Q: The target is the tRNA-binding domain-containing protein from Ostreococcus sp. 'lucimarinus'.

Target sequence: MSDDDDDDGAPLCCGEILARVAIDGHDALRLLTIDCGGDAPLKIATNAPNVDVGKKIVVARAGATLRDGTRVTARRVGGVVSEGVVCDSTMVGWSGGGAGTAALLPRDHAVGARAPKTRPRLDGKTTDEGARDAAARETQKAREREEKKAALAAKRAARDAKKAAKKDGES

Starting minibinder: SLSEDEARYELIRRLKKAGRKEGIELIKRYYREGNRPPFSEYLFYAIINWAQDNGLDFDELMKEVKAQ

Predicted complex (target, then binder):
Amino acid sequence: MSDDDDDDGAPLCCGEILARVAIDGHDALRLLTIDCGGDAPLKIATNAPNVDVGKKIVVARAGATLRDGTRVTARRVGGVVSEGVVCDSTMVGWSGGGAGTAALLPRDHAVGARAPKTRPRLDGKTTDEGARDAAARETQKAREREEKKAALAAKRAARDAKKAAKKDGES
Amino acid sequence: SLSEDEARYELIRRLKKAGRKEGIELIKRYYREGNRPPFSEYLFYAIINWAQDNGLDFDELMKEVKAQ
Repeated sequence: MSDDDDDDGAPLCCGEILARVAIDGHDALRLLTIDCGGDAPLKIATNAPNVDVGKKIVVARAGATLRDGTRVTARRVGGVVSEGVVCDSTMVGWSGGGAGTAALLPRDHAVGARAPKTRPRLDGKTTDEGARDAAARETQKAREREEKKAALAAKRAARDAKKAAKKDGES
Repeated sequence: SLSEDEARYELIRRLKKAGRKEGIELIKRYYREGNRPPFSEYLFYAIINWAQDNGLDFDELMKEVKAQ
């Protein structure tokens, strides 16, 4: 891997939501208190509908540079200072996620750690673990199919042996 | 007309180059075309940034957009 880290600003990181409160006068905005692994939690205003206490999300802190080159800074919105951005999948660069929801991270992703380059499973398994589990299930299905085929073959063999024994007896 | 995704990306793209007057009209048109909050996080942040870069308060801007 010759190109591990081309980040020219603060990396996108895992943040855990500690609190979610309404912002007066704004039906859709929520002010999140987010633990990003630093000395103090951040306050971040968001439109995202899928945020709740205990969830882990991808955060762009002040000093981060978004994929379109935009530098993240603290901004005033809804009468509060927002200290970063809640990212959606398109902002992180993930495939398979939507633009209208926060990019979620699994429970076991470490707070403050870099956001992964590809969208993770939310069940806490690695891609390798998920692939191994799927392979094990397919192996079990294959064994069941082979057992069924063997049983059918044994039944056919018994039928053929019975026919052969009957022919010998007549002869 | 553009799909919701296409309209959103078009607004973001044009806002990056729009001055104060043009940007207000772009956002107002986006709203008139039936697009309503909550906006995606990327569009939300793009509008906040554009407003600040043009000396506008986001909350007052959105009041004007809603009131048109």

A: None of these binders has been made or tested, so all structures and binding effects are predictions.

Q: What does Tyr45→Gln do to the starting binder?

A: It is predicted to bind more weakly. Tyr45, on helix 3, rests against the target's Leu66, Val72 and Val85 and hydrogen-bonds to the Thr73 backbone. Glutamine yields no reliable pose, probably because it cannot cover that hydrophobic patch. The starting design remains the current lead.

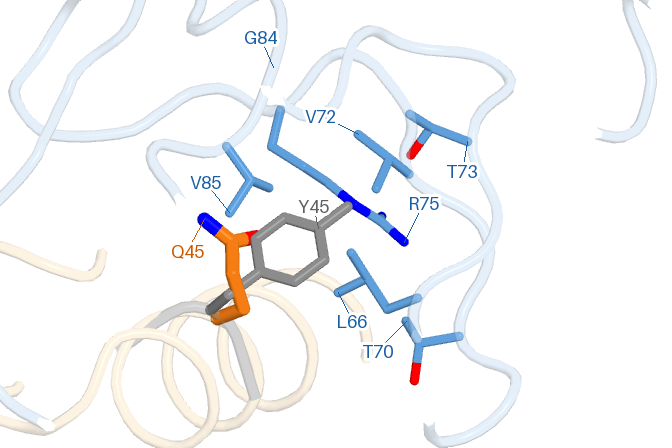
Tyr45→Gln near target Leu66, Val72 and Val85, with the old side chain gray, the new one orange and target residues blue. Throughout, dashed lines are the polar contacts of just the one model drawn; the text counts only contacts that most of the models share.

Q: And Phe44→Ile, next door?

A: The predicted effect is negative. Phenylalanine lies against the target's Leu29, Asn47 and Val77, while the isoleucine design cannot be placed with confidence. A flat ring may fit better than a branched chain.

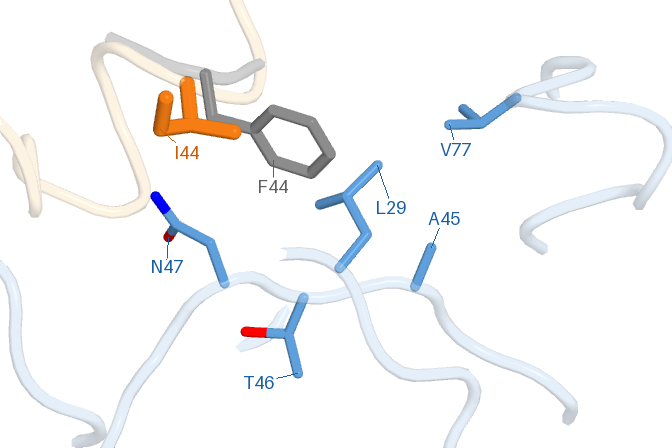
Phe44→Ile beside target Leu29, Asn47 and Val77.

Q: What about Glu41→Lys, early in helix 3?

A: Predicted binding is much weaker. Glutamate hydrogen-bonds to the target's Thr46 and the backbone of Asn47 and Ala48. Lysine reverses the charge and cannot accept hydrogen bonds, which may be why no dependable pose emerges.

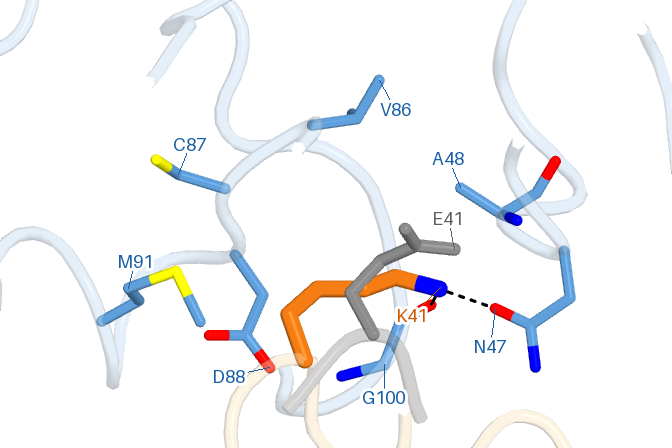
Glu41→Lys near target Asn47, Ala48, Val86 and Asp88.

Q: How does Gln52→Met fare, further along that helix?

A: Predicted binding is about the same. Methionine still leans on the target's Arg75 but lacks glutamine's hydrogen bond to it, so that bond seems dispensable. The current lead keeps Gln52.

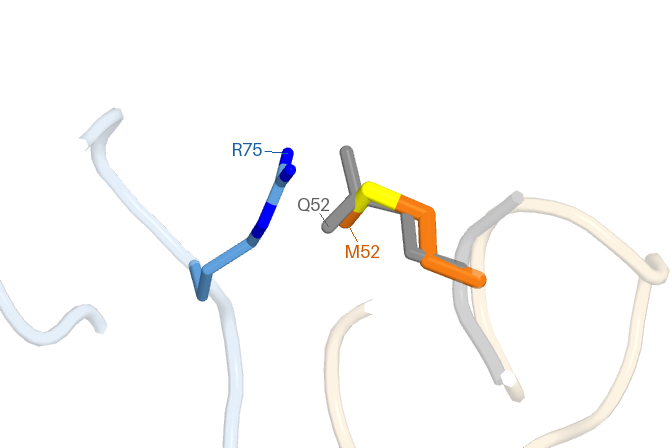
Gln52→Met beside target Arg75.

Q: What happens with Glu41→Thr?

A: This design is predicted to bind more weakly. Its pose is uncertain, but threonine is probably too short to reproduce glutamate's hydrogen bonds around the target's Asn47.

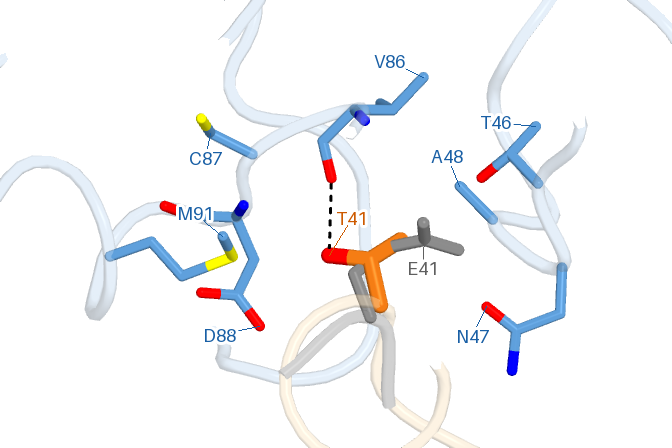
Glu41→Thr near target Thr46, Asn47 and Ala48.

Q: And Pro38→Gly, in the loop before helix 3?

A: The predicted effect is negative. Proline sits against the target's Ala28 and Asn47. Glycine, which gives no trustworthy pose, removes that ring and may loosen the loop.

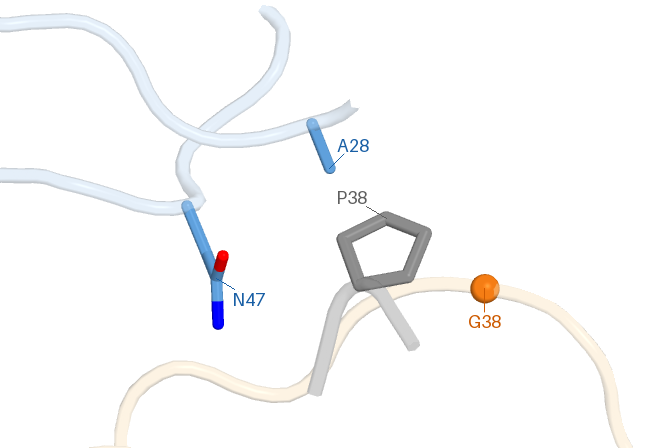
Pro38→Gly, laid onto the earlier design's pose, by target Ala28 and Asn47.

Q: What does Tyr45→Arg do?

A: It is predicted to bind more weakly, with no clear pose. Arginine is long, but its charged tip is presumably a poor replacement for a ring against the target's Leu66, Val72 and Val85.

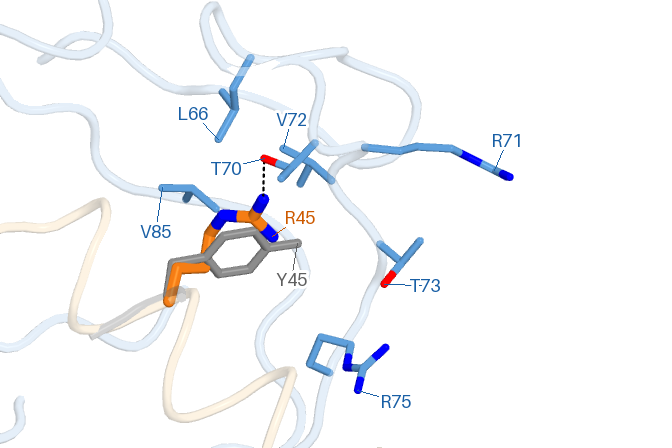
Tyr45→Arg near target Leu66, Val72, Arg75 and Val85.

Q: How about Ser40→Asn, in the binder's loop?

A: Predicted binding weakens. Serine only grazes the target's Asp88, Ala99 and Gly100, and the asparagine design has no reliable placement. Such light contacts do not explain the loss.

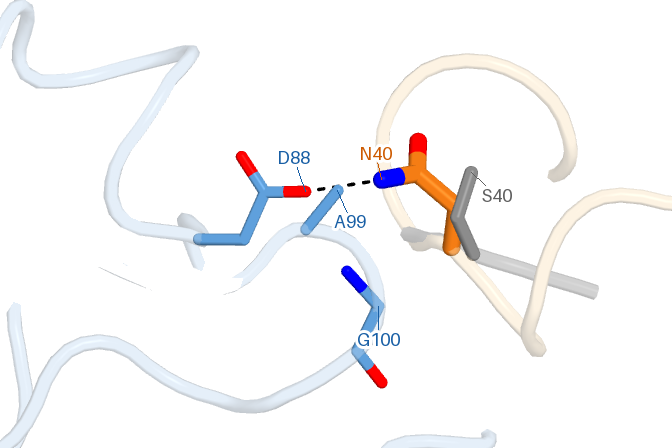
Ser40→Asn near target Asp88, Ala99 and Gly100.

Q: What comes of Phe44→His?

A: The predicted effect is neutral. Histidine merely brushes the target's Leu29, Asn47 and Val77, and the binder's Phe39 loses its backbone hydrogen bond to Asn47. Since isoleucine fares worse, ring shape may matter more than hydrophobicity. Phe44 stays.

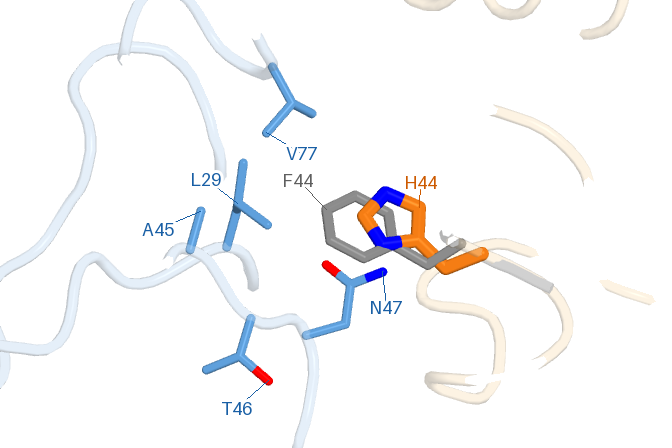
Phe44→His beside target Leu29, Asn47 and Val77.

Q: And Asn49→Val, on helix 3?

A: This design is predicted to bind much more tightly. Asparagine hydrogen-bonds to the target's Arg75, whereas valine packs against it. The binder's Asp53 also gains a salt bridge to Arg75, and its Lys16 a hydrogen bond to target Thr70. A compact nonpolar group may suit arginine's hydrocarbon stem while freeing its charged tip for Asp53. This becomes the current lead.

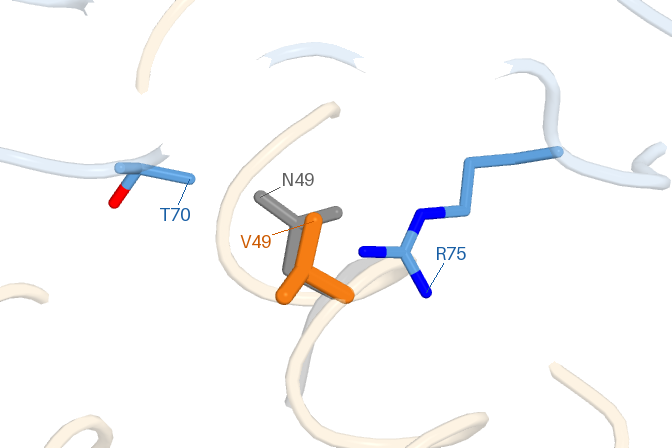
Asn49→Val beside target Thr70 and Arg75.

Q: With Val49 in place, what does Tyr45→Met do?

A: The predicted effect is strongly negative. Tyrosine now touches the target's Arg75 as well as the hydrophobic patch, and methionine gives no credible pose. Hydrophobicity alone seems insufficient: like glutamine and arginine, methionine lacks the ring and the hydroxyl that reaches target Thr73.

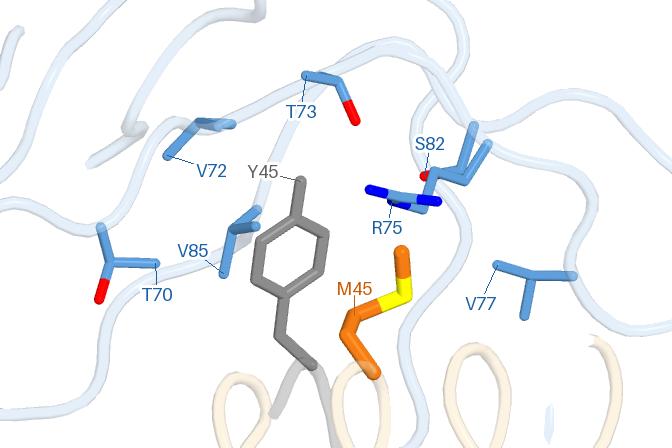
Tyr45→Met near target Val72, Thr73, Arg75 and Val85.

Q: What about Tyr42→Glu, on the same helix?

A: It is predicted to bind more tightly. Tyrosine contacts the target's Leu66, Asp68 and Met91, hydrogen-bonding to Asp68. Glutamate keeps the Met91 contact and forms a salt bridge with target Arg67, which apparently outweighs sitting near the like-charged Asp68. The binder's Tyr9 also engages Arg67, and its Tyr45 reaches target Thr70. The current lead now carries Val49 and Glu42.

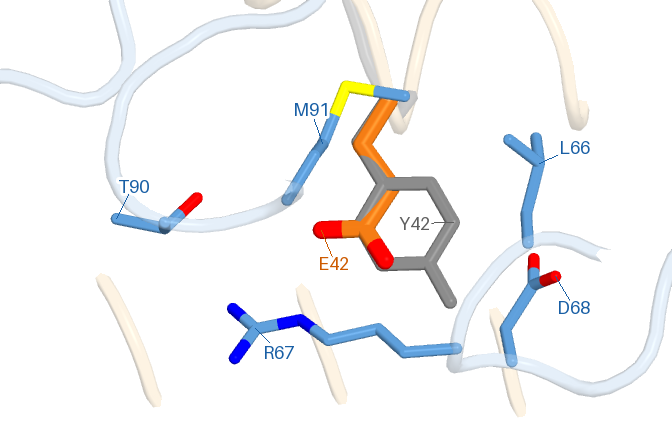
Tyr42→Glu beside target Arg67, Asp68 and Met91.

Q: How does Ile48→Val compare?

A: Predicted binding is essentially unchanged. Both side chains rest on the target's Arg75 and Val77, so the extra carbon seems unnecessary, although the binder's Ser40 slips away from target Ala99. Ile48 is retained.

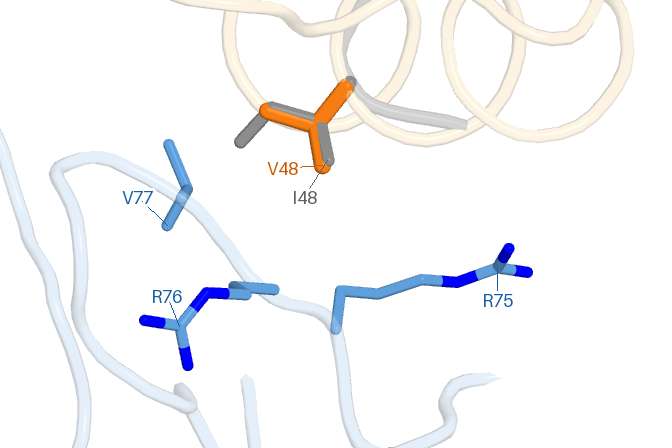
Ile48→Val beside target Arg75 and Val77.

Q: And Glu41→Leu?

A: The design is predicted to bind more weakly. Leucine lies along the target's Val86, Cys87, Asp88 and neighbors, with backbone hydrogen bonds to Asp88 and Ala99, but glutamate's bonds to Thr46, Asn47 and Ala48 disappear. The binder's Pro38 also loses its contacts, and its Phe44 leaves target Val77. The new contacts apparently fail to repay those losses.

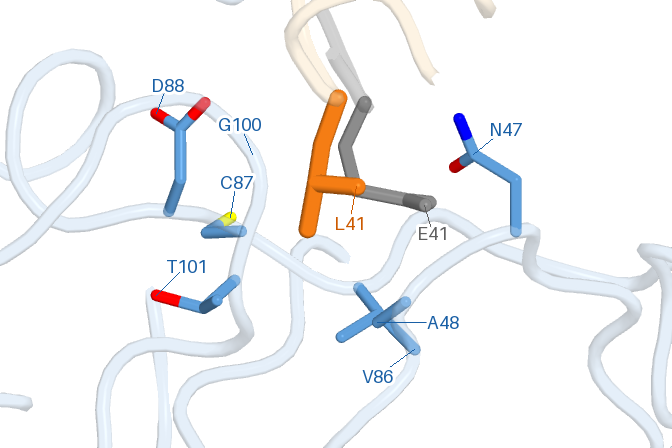
Glu41→Leu among target Asn47, Ala48, Val86 and Asp88.

Q: What does Lys21→Glu do, on helix 2?

A: The predicted effect is neutral. Neither side chain makes lasting contact with the target, which probably explains why reversing the charge matters so little. Lys21 stays.

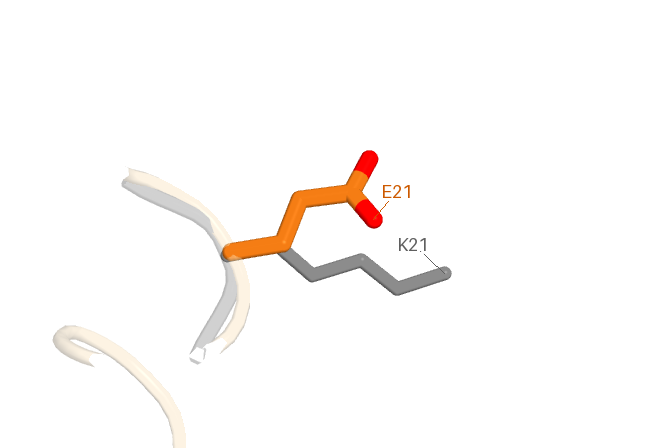
Lys21→Glu, with no target residue close enough to be drawn.

Q: How about Glu41→Ser?

A: Predicted binding is roughly level with the current lead. Serine trades glutamate's hydrogen bonds for others, to the backbone of the target's Val86 and Asp88. The binder's Pro38 and Phe44 gain contacts while its Tyr9 and Lys16 lose some. Serine may fit an alternative arrangement that the bulkier, branched threonine cannot, although threonine's result comes from the starting design. Glu41 is kept.

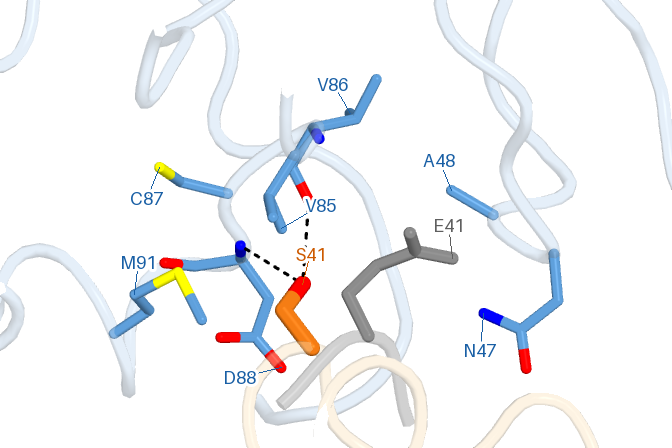
Glu41→Ser near target Val86, Cys87, Asp88 and Met91.

Q: What happens with Glu42→Arg?

A: It is predicted to bind much more weakly. Arginine forms a salt bridge with the target's Asp68 and a hydrogen bond to Thr70, but the bridge to Arg67 is gone. The binder's Tyr9 also lets go of Arg67, and its Lys16 loses a hydrogen bond to the Asp68 backbone. Arg67 thus looks like the more valuable partner, and Glu42 stays.

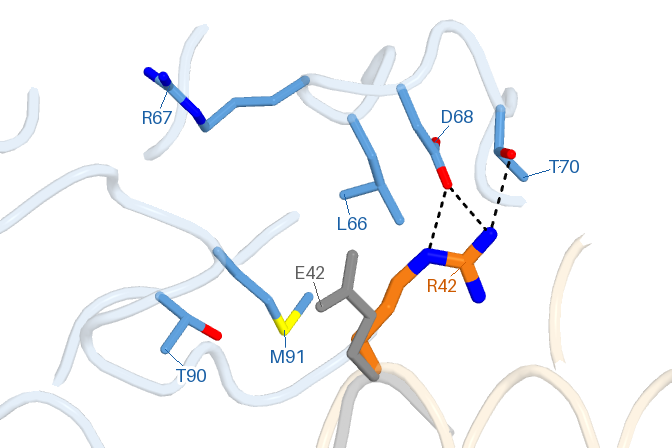
Glu42→Arg beside target Arg67, Asp68 and Thr70.

Q: And Val49→Ile?

A: The predicted effect is strongly negative. In the current lead, valine touches the target's Thr70 and Arg75, while isoleucine keeps only Arg75. Contacts at the binder's Glu41 also shift. The extra carbon may crowd the site, but these small changes do not fully explain so large a loss.

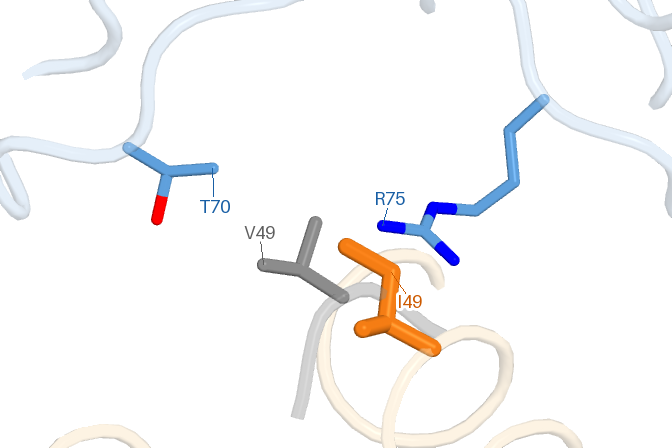
Val49→Ile beside target Thr70 and Arg75.

Q: Which design is best overall?

A: The one combining Asn49→Val and Tyr42→Glu. It is predicted to bind much more tightly than the starting design, and its interface is modelled with confidence.

Final sequence: SLSEDEARYELIRRLKKAGRKEGIELIKRYYREGNRPPFSEELFYAIIVWAQDNGLDFDELMKEVKAQ

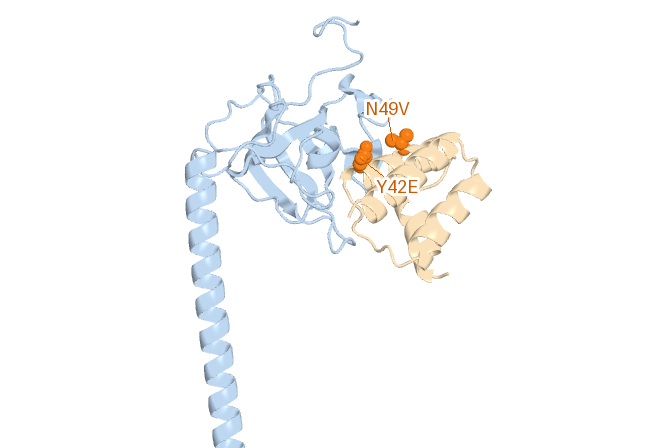
The final complex, with the target pale blue, the binder pale orange and the side chains that differ from the start as orange spheres.

Q: What does this target want from a binder?

A: The predictions favor an interface centered on the binder's helix 3. They favor tyrosine at 45 over the target's hydrophobic patch, valine at 49 against its Thr70 and Arg75, and glutamate at 42 facing its Arg67. Position 44 appears to want a flat ring, and 41 a suitable hydrogen-bonding group, with glutamate and serine about equal. The preceding loop does better keeping Pro38 and Ser40, while 48 tolerates valine, 52 methionine and 21 a charge reversal.

They disfavor lysine, threonine or leucine at 41, arginine at 42, isoleucine at 44 or 49, and glutamine, arginine or methionine at 45.